Editing a nanobody against a ChrR-like cupin protein

The target was a ChrR-like cupin domain-containing protein from Alcaligenaceae: MEENTMGHGIAGGTGLAARNEAPELIRALDRDDERCWVPLAPGAWFYPMAFDVRNGVWHSVFRVAPGAQLPTHYHLGRVVGCTLRGRWHYRERDWEHRPGSYLLEVPGDSHTFEVIGEETVELFTVNEGGFLLLDERGDVTGITDVLLRLEQARAHYERVGLGRAAIDSLIR

The binder began as this nanobody: EVQLVESGGGLVQAGGSLRLSCAASGSTFNRFERGWYRQAPGKQRVVVASISFLIPGMYSNSVKGRFTISRDNAKNTVYLQMNSLKPEDTAVYYCWLLGSNGRNYWGQGTQVTVSS

The predicted pose of the binder on its target:
């Protein structure tokens, strides 16, 4: 007698494949744990959230202090973001971002991040593809993509004692 | 509340050196980002160097190789050693701390003047 275990008594009305091969990713923003913030430049960091290496996408919170001097960059892919704290703009644009501002950027534009006022900015982003770093002549001096961000996070977490495994758990 | 006290500014000839000090009072010294900013006349205050928990100093391109940031945790003090000074380094230098509450704290500023 096996019918009550094999399919009659389940919530089998779904009809959907039940198997999710990849686990959910749930990660808190522990903004006060300074070890979690990966430095990029004086006054600039990122807090890694996810590394979607198969699609070339990374998710992070970008943190920028007032007066940080960030290079001009050229996006190769789309950026989706939401400002969590502080006020900022691209130097090349009139629009100001503040907490709650939604950002959707298309590829093929150059811009330079700048903090407005005296409050540190925190901006959640989903970066697709990557971007080129430019010097003042417009020549490419570097590239940032999911693989560079992943290696930066791995190296930092190892250095500060959080361990590489904490970063590798964010790979999808 | 965090308080920052700077010292060590002054007048120096080009090519010379100065060492700035910044003592912090209050808890959380080993948990905060620390650094130095400068503000030249008529310009915005900009970061020149920073140091964080267990991370070596990071520098703006304009001072890299000439300035060194360091910390003494026992004294709650951060230092900026400035070598090979240029007239372009003339500015008010501010000690900086990013607190756990997300606020930026600034010292009173110390004048550095580099004569040619």
């Amino acid at each position: 007698m096996e019918e009550n275990t094999m399919g009659h008594g389940i919530a089998g009305g779904t009809g959907l494949a039940a198997r999710n091969e990849a686990p959910e990713l749930i990660r808190a923003l522990d903004r006060d744990d300074e070890r979690c913030w990966v430095p990029l430049a004086p006054g600039a960091w990122f807090y890694p959230m996810a590394f979607d290496v198969r699609n070339g996408v990374w998710h992070s919170v970008f943190r920028v202090a007032p007066g940080a001097q960030l290079p001009t960059h050229y996006h190769l892919g789309r950026v989706v973001g939401c400002t969590l704290r502080g006020r900022w703009h691209y130097r090349e644009r009139d629009w100001e971002h503040r907490p709650g501002s939604y950002l959707l950027e298309v590829p093929g534009d150059s811009h330079t991040f700048e903090v407005i006022g005296e409050e540190t900015v925190e901006l959640f982003t989903v970066n697709e593809g990557g971007f080129l770093l430019l010097d003042e002549r417009g020549d490419v001096t570097g590239i940032t993509d999911v693989l560079l961000r992943l290696e930066q996070a791995r190296a930092h977490y190892e250095r500060v004692g959080l361990g590489r495994a904490a970063i590798d758990s964010l790979i999808r | 509340e965090v308080q920052l006290v700077e010292s060590g500014g002054g007048l120096v000839q080009a090519g010379g050196s100065l060492r700035l000090s910044c003592a912090a009072s209050g808890s959380t010294f080993n948990r905060f980002e620390r650094g130095w900013y400068r503000q030249a006349p008529g310009k915005q205050r900009v970061v020149v160097a920073s140091i964080s928990f267990l991370i070596p100093g990071m520098y703006s391109n304009s001072v890299k190789g000439r300035f060194t940031i360091s910390r003494d945790n026992a004294k709650n003090t951060v230092y900026l050693q400035m070598n090979s000074l240029k007239p372009e380094d003339t500015a008010v230098y501010y000690c900086w701390l990013l607190g756990s509450n997300g606020r930026n704290y600034w010292g009173q500023g110390t004048q550095v003047t580099v004569s040619s």

The site centered on the target's largely nonpolar P39 to W45 stretch and its loop around P66, flanked by helical residues such as E34 and V160 and by the polar E118 and T120. Numbering is sequential along each chain, with no antibody scheme applied. Nothing was measured in a lab: all structures and outcomes were computed predictions. Each round edited the parent sequence, meaning the best nanobody so far, and only a variant that scored above it replaced it.

Round 1. L54S shortened a CDR2 leucine resting on target V160, and L98Q replaced a CDR3 leucine lying against target W45. Predicted affinity rose, and both edits were kept. S54 only grazed the target, while Q98 stayed on W45 and added a hydrogen bond to target T120. The backbone of binder G102 also paired with T120. These bonds plausibly drove the gain, though neither edit was tested alone.

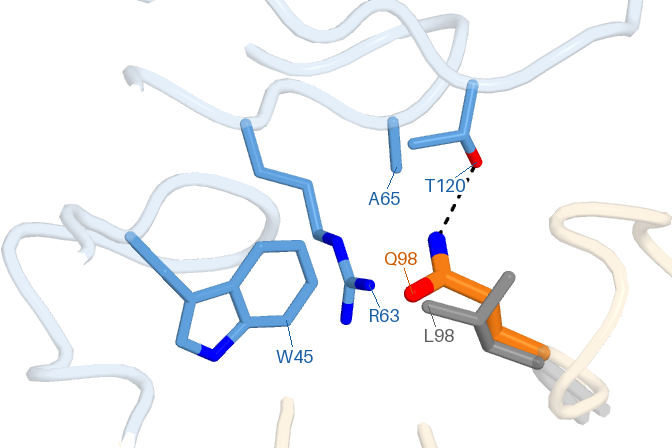
L98Q, with the old side chain in gray, the new one in orange, and target W45, R63, A65 and T120 in blue. These views use one predicted model apiece and draw its polar contacts as dashes; the text follows the consensus of the predictions, so the two can differ.

Round 2. R31Y changed a CDR1 arginine that skimmed target E34, and M58I changed a CDR2 methionine lying along target P39 to P42. The variant scored far below the parent sequence. It could not be placed reliably on the target. Branched isoleucine may have fitted that stretch less well than flexible methionine.

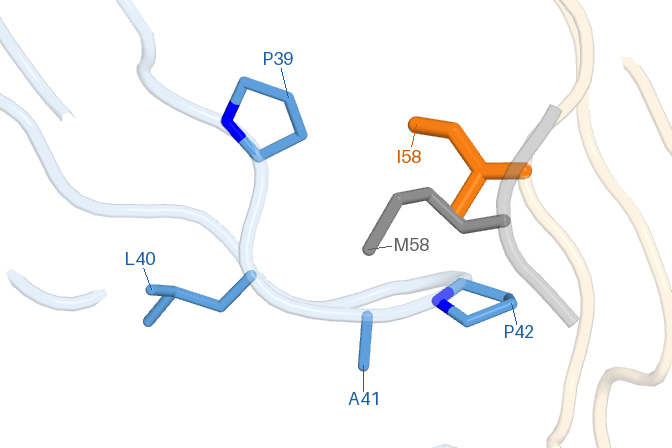
M58I beside target P39, L40, A41 and P42.

Round 3. S54F enlarged a serine lightly touching target R159 and V160, while Q98L reverted the glutamine that met target W45 and T120. The result was a large predicted loss. F54 leaned on target R35 and V160, and L98 retained only W45. Leucine's side chain cannot hydrogen-bond to T120, a likely cost, although F54 may have contributed.

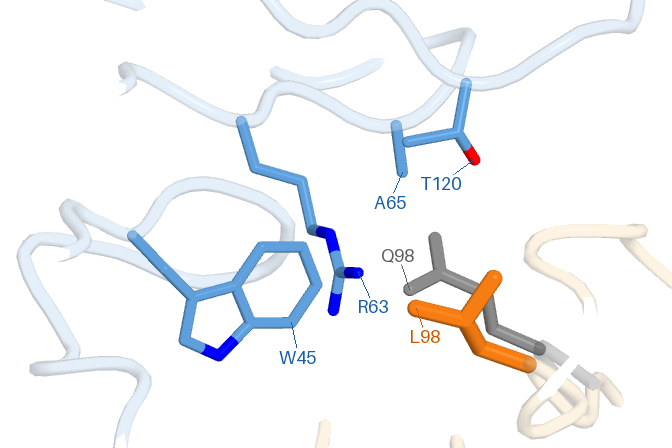
Q98L with target W45, R63, A65 and T120.

Round 4. N30Y in CDR1 and S100D in CDR3 altered peripheral residues, the first near target E34, the second near target D32 and R85. Predicted affinity fell. Y30 found no consistent partner, and binder G102 lost its backbone pairing with target T120. D100 remained near D32, so repulsion between the acids may have shifted the loop.

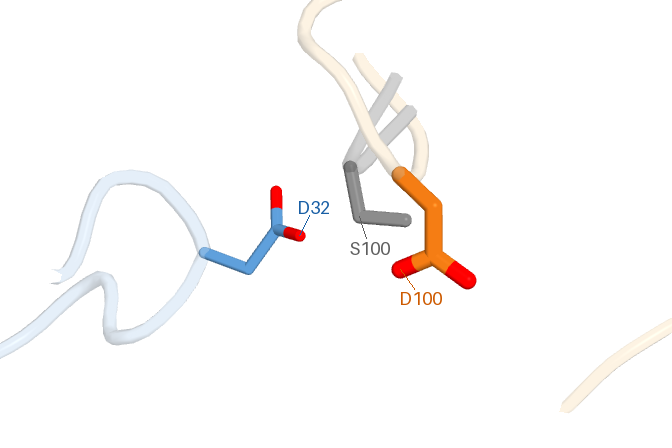
S100D next to target D32.

Round 5. S50R replaced a CDR2 serine against target P42, and G102A added a methyl group to the CDR3 glycine bonded to target T120. Predicted affinity was much lower. No dependable binding arrangement emerged. Arginine may have crowded P42, or alanine may have disfavored a backbone shape open to glycine.

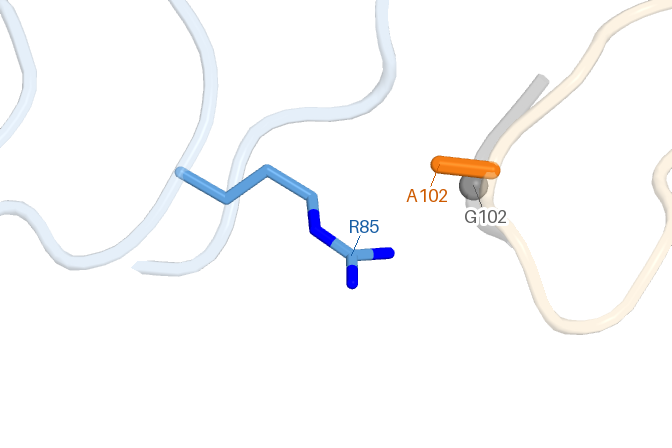
G102A near target R85, with the variant laid onto the parent sequence's pose.

Round 6. S52T, F53R and I55G reworked CDR2. S52 had brushed target E34 and P39, F53 had lain on target R35 with its backbone bonded to E34, and I55 had rested on P39. This variant scored above the parent sequence, and all three edits carried forward. R53 and G55 made only glancing contact, but T52 and the unedited S54 formed hydrogen bonds to E34. Hydroxyl groups suit a carboxylate, and the reshaped loop perhaps presented them better.

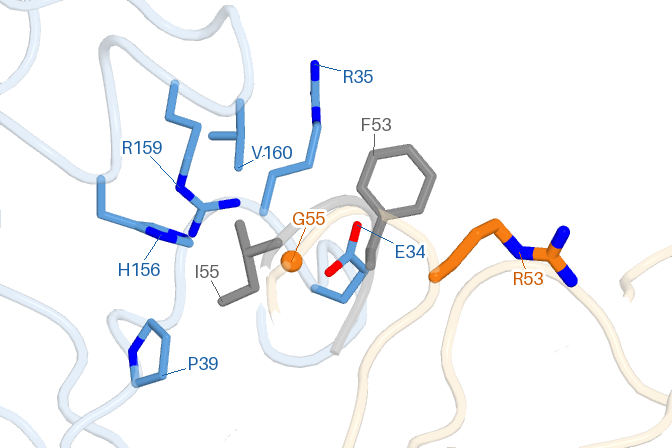
F53R and I55G among target E34, R35, P39, H156, R159 and V160.

Round 7. The edits were R31N, R53K and S54K. R31 had lacked a stable partner, R53 had grazed target E34, and S54 had hydrogen-bonded to it. Together they gave a predicted loss. N31 stayed unengaged, K53 lay against E34, and K54 against target V160. Giving up the serine's bonds without enough packing in return was a possible cause.

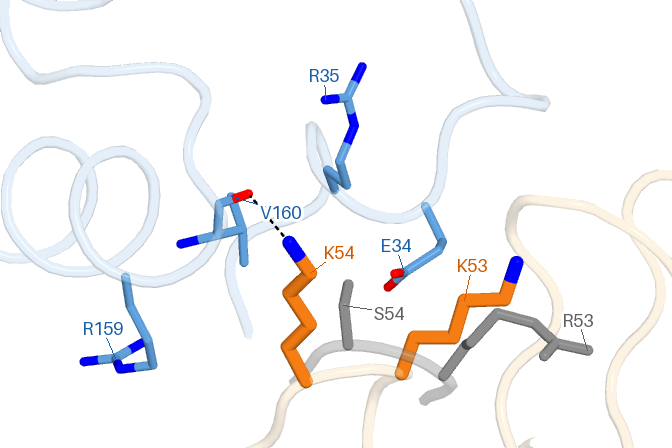
S54K and R53K with target E34, R35, R159 and V160.

Round 8. S50G, S54R and G102Q replaced residues hydrogen-bonded to target G43, E34 and T120, respectively. Predicted affinity fell sharply. The modelled complex was too uncertain to read for contacts. Disturbing several polar anchors at once could explain this, but no single edit could be blamed.

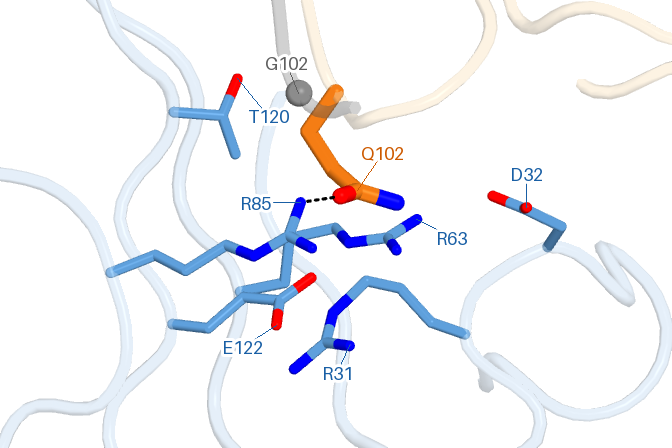
G102Q amid target R31, D32, R63, R85, T120 and E122.

Round 9. M58I and Y59W changed CDR2 neighbors, the methionine covering target P39, A41 and P42, the tyrosine just reaching P42. The pair scored far below the parent sequence. Its placement on the target was unreliable. Both variants carrying I58 had now fared badly, suggesting that methionine mattered, though each included another edit.

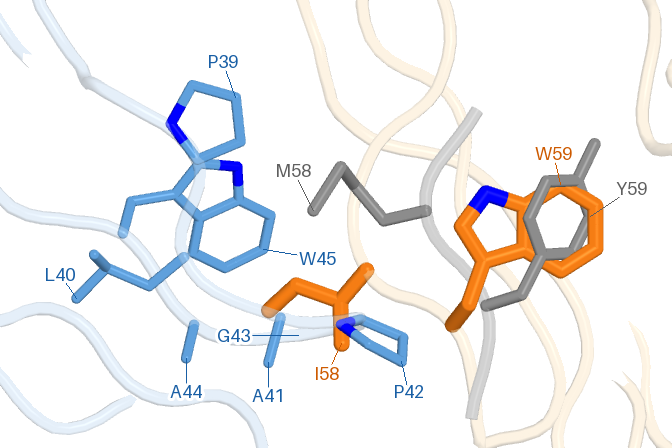
M58I and Y59W laid onto the parent sequence's pose, beside target P39 through W45.

Round 10. Q98Y and G102P altered CDR3 residues that both hydrogen-bonded to target T120. A large predicted loss followed, with no trustworthy structure to inspect. Proline restricts the backbone and lacks an amide hydrogen, so it may have broken the pairing with T120, while tyrosine may have been too bulky to stand in for glutamine.

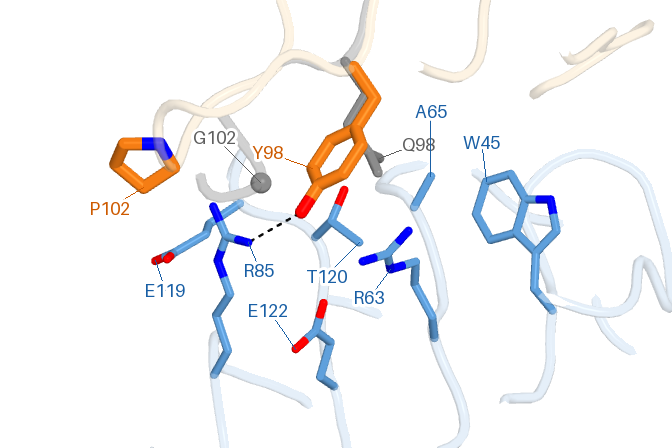
Q98Y and G102P with target W45, R63, A65, R85, E119, T120 and E122.

Round 11. N101S alone shortened a CDR3 residue whose backbone bonded to target R85. Predicted affinity was lower. S101 kept that bond, so the contacts did not explain the result.

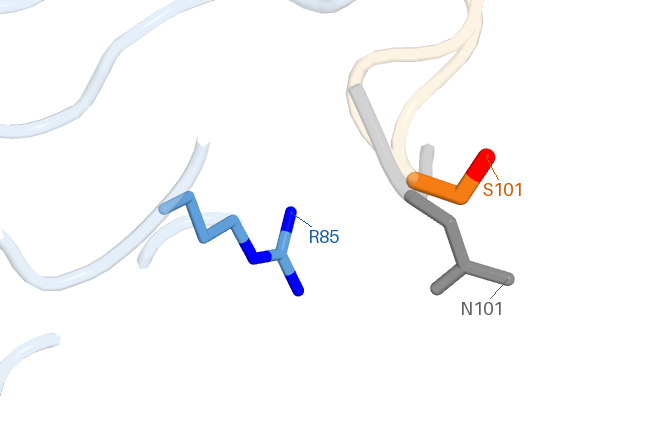
N101S beside target R85.

Round 12. E33A trimmed a CDR1 glutamate that lay against target W45 and formed a salt bridge with target R63. This single edit brought a large predicted gain and joined the parent sequence. A33 still met W45, the salt bridge disappeared, and binder T52 settled against target E34 and W45. Holding a charge beside tryptophan, partly away from water, may have cost more than the bridge repaid, and alanine probably allowed a closer fit.

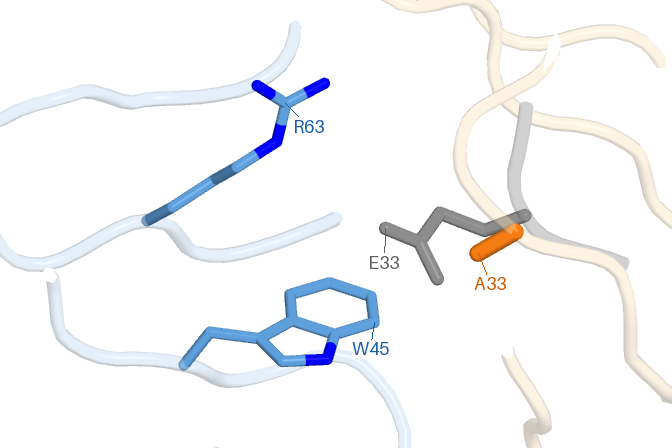
E33A with target W45 and R63.

Round 13. F32L, S50H and R53I came together. F32 in CDR1 had nestled among target E34, W37, W45 and R63, S50 had met target P42 and G43, and R53 had skimmed E34. Predicted affinity fell steeply. H50 added contact with W45 and I53 engaged E34, but L32 scarcely reached the target. Binder T52 lost its E34 bond and W45 contact, and binder Q98 its packing against target T120. Losing the aromatic ring was a likely cause, possibly compounded by crowding from histidine.

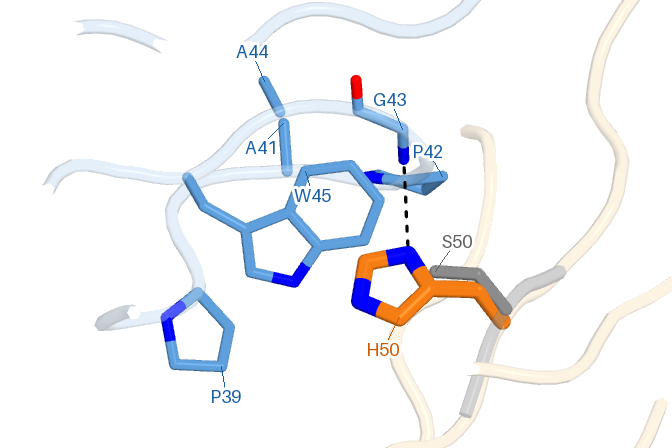
S50H beside target P39, A41, P42, G43, A44 and W45.

Round 14. S54W replaced the serine that bonded to target E34 and touched target V160. The variant scored about level with the parent sequence and was not kept. W54 spread across target E34, R35 and V160, while binder positions 52 and 54 lost their hydrogen bonds to E34. Broader packing apparently offset those bonds.

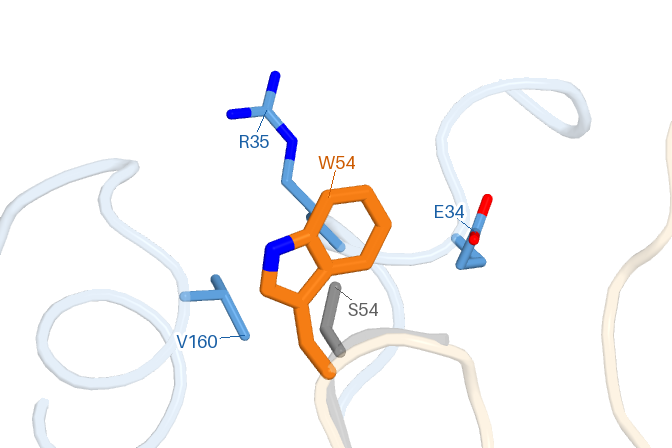
S54W with target E34, R35 and V160.

Round 15. G55S changed a glycine in light contact with target H156 and V160, and Y59H changed the tyrosine grazing target P42. Predicted affinity was essentially unchanged, and the parent sequence stood. Binder S54 gained contact with target R35, but both new residues remained marginal to the interface, which probably explained the indifference.

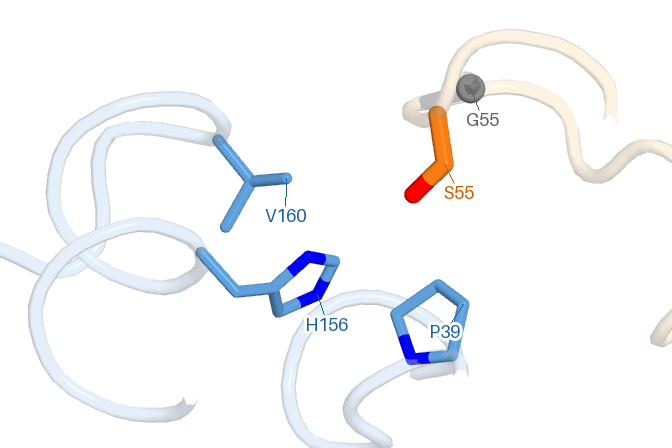
G55S near target P39, H156 and V160.

The best design came from round 12 and scored far above the start, carrying E33A, S52T, F53R, L54S, I55G and L98Q: EVQLVESGGGLVQAGGSLRLSCAASGSTFNRFARGWYRQAPGKQRVVVASITRSGPGMYSNSVKGRFTISRDNAKNTVYLQMNSLKPEDTAVYYCWLQGSNGRNYWGQGTQVTVSS

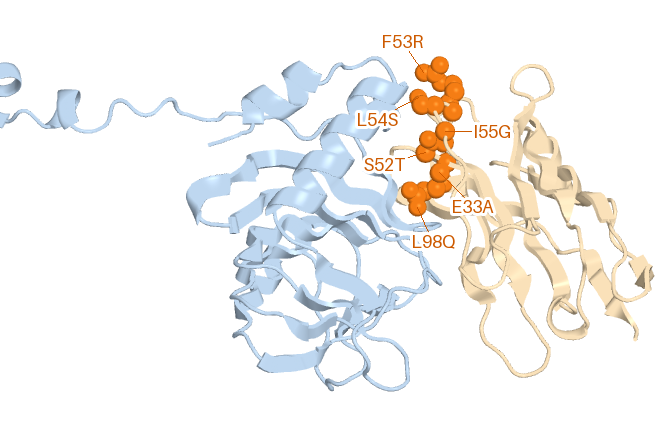
The final complex, with the target in pale blue, the binder in pale orange, and side chains that differ from the start as orange spheres.

Around target W45, the predictions favored a close nonpolar fit: a small, uncharged alanine at binder position 33, the only gain traced to one edit, beside the aromatic F32. Along target P39 to G43, they appeared to favor the binder's flexible M58 and small S50. Binder Y37, R45, V47 and N104 held the target's P66 loop and E118 in both the starting and final models, but were never varied.

At the polar margins, the predictions favored hydrogen bonders: binder Q98 and the G102 backbone for target T120, with asparagine retained at 101, and binder T52 and S54 for target E34, although tryptophan at 54 did about as well. Binder positions 55 and 59 tolerated serine and histidine. The predictions argued against glutamate at 33, despite its salt bridge, and serine at 101. Less certainly, since these edits came in combinations, they also disfavored leucine at 32, bulk at 50, a positive charge at 54, isoleucine at 58, an acid at 100, and replacing Q98 or G102.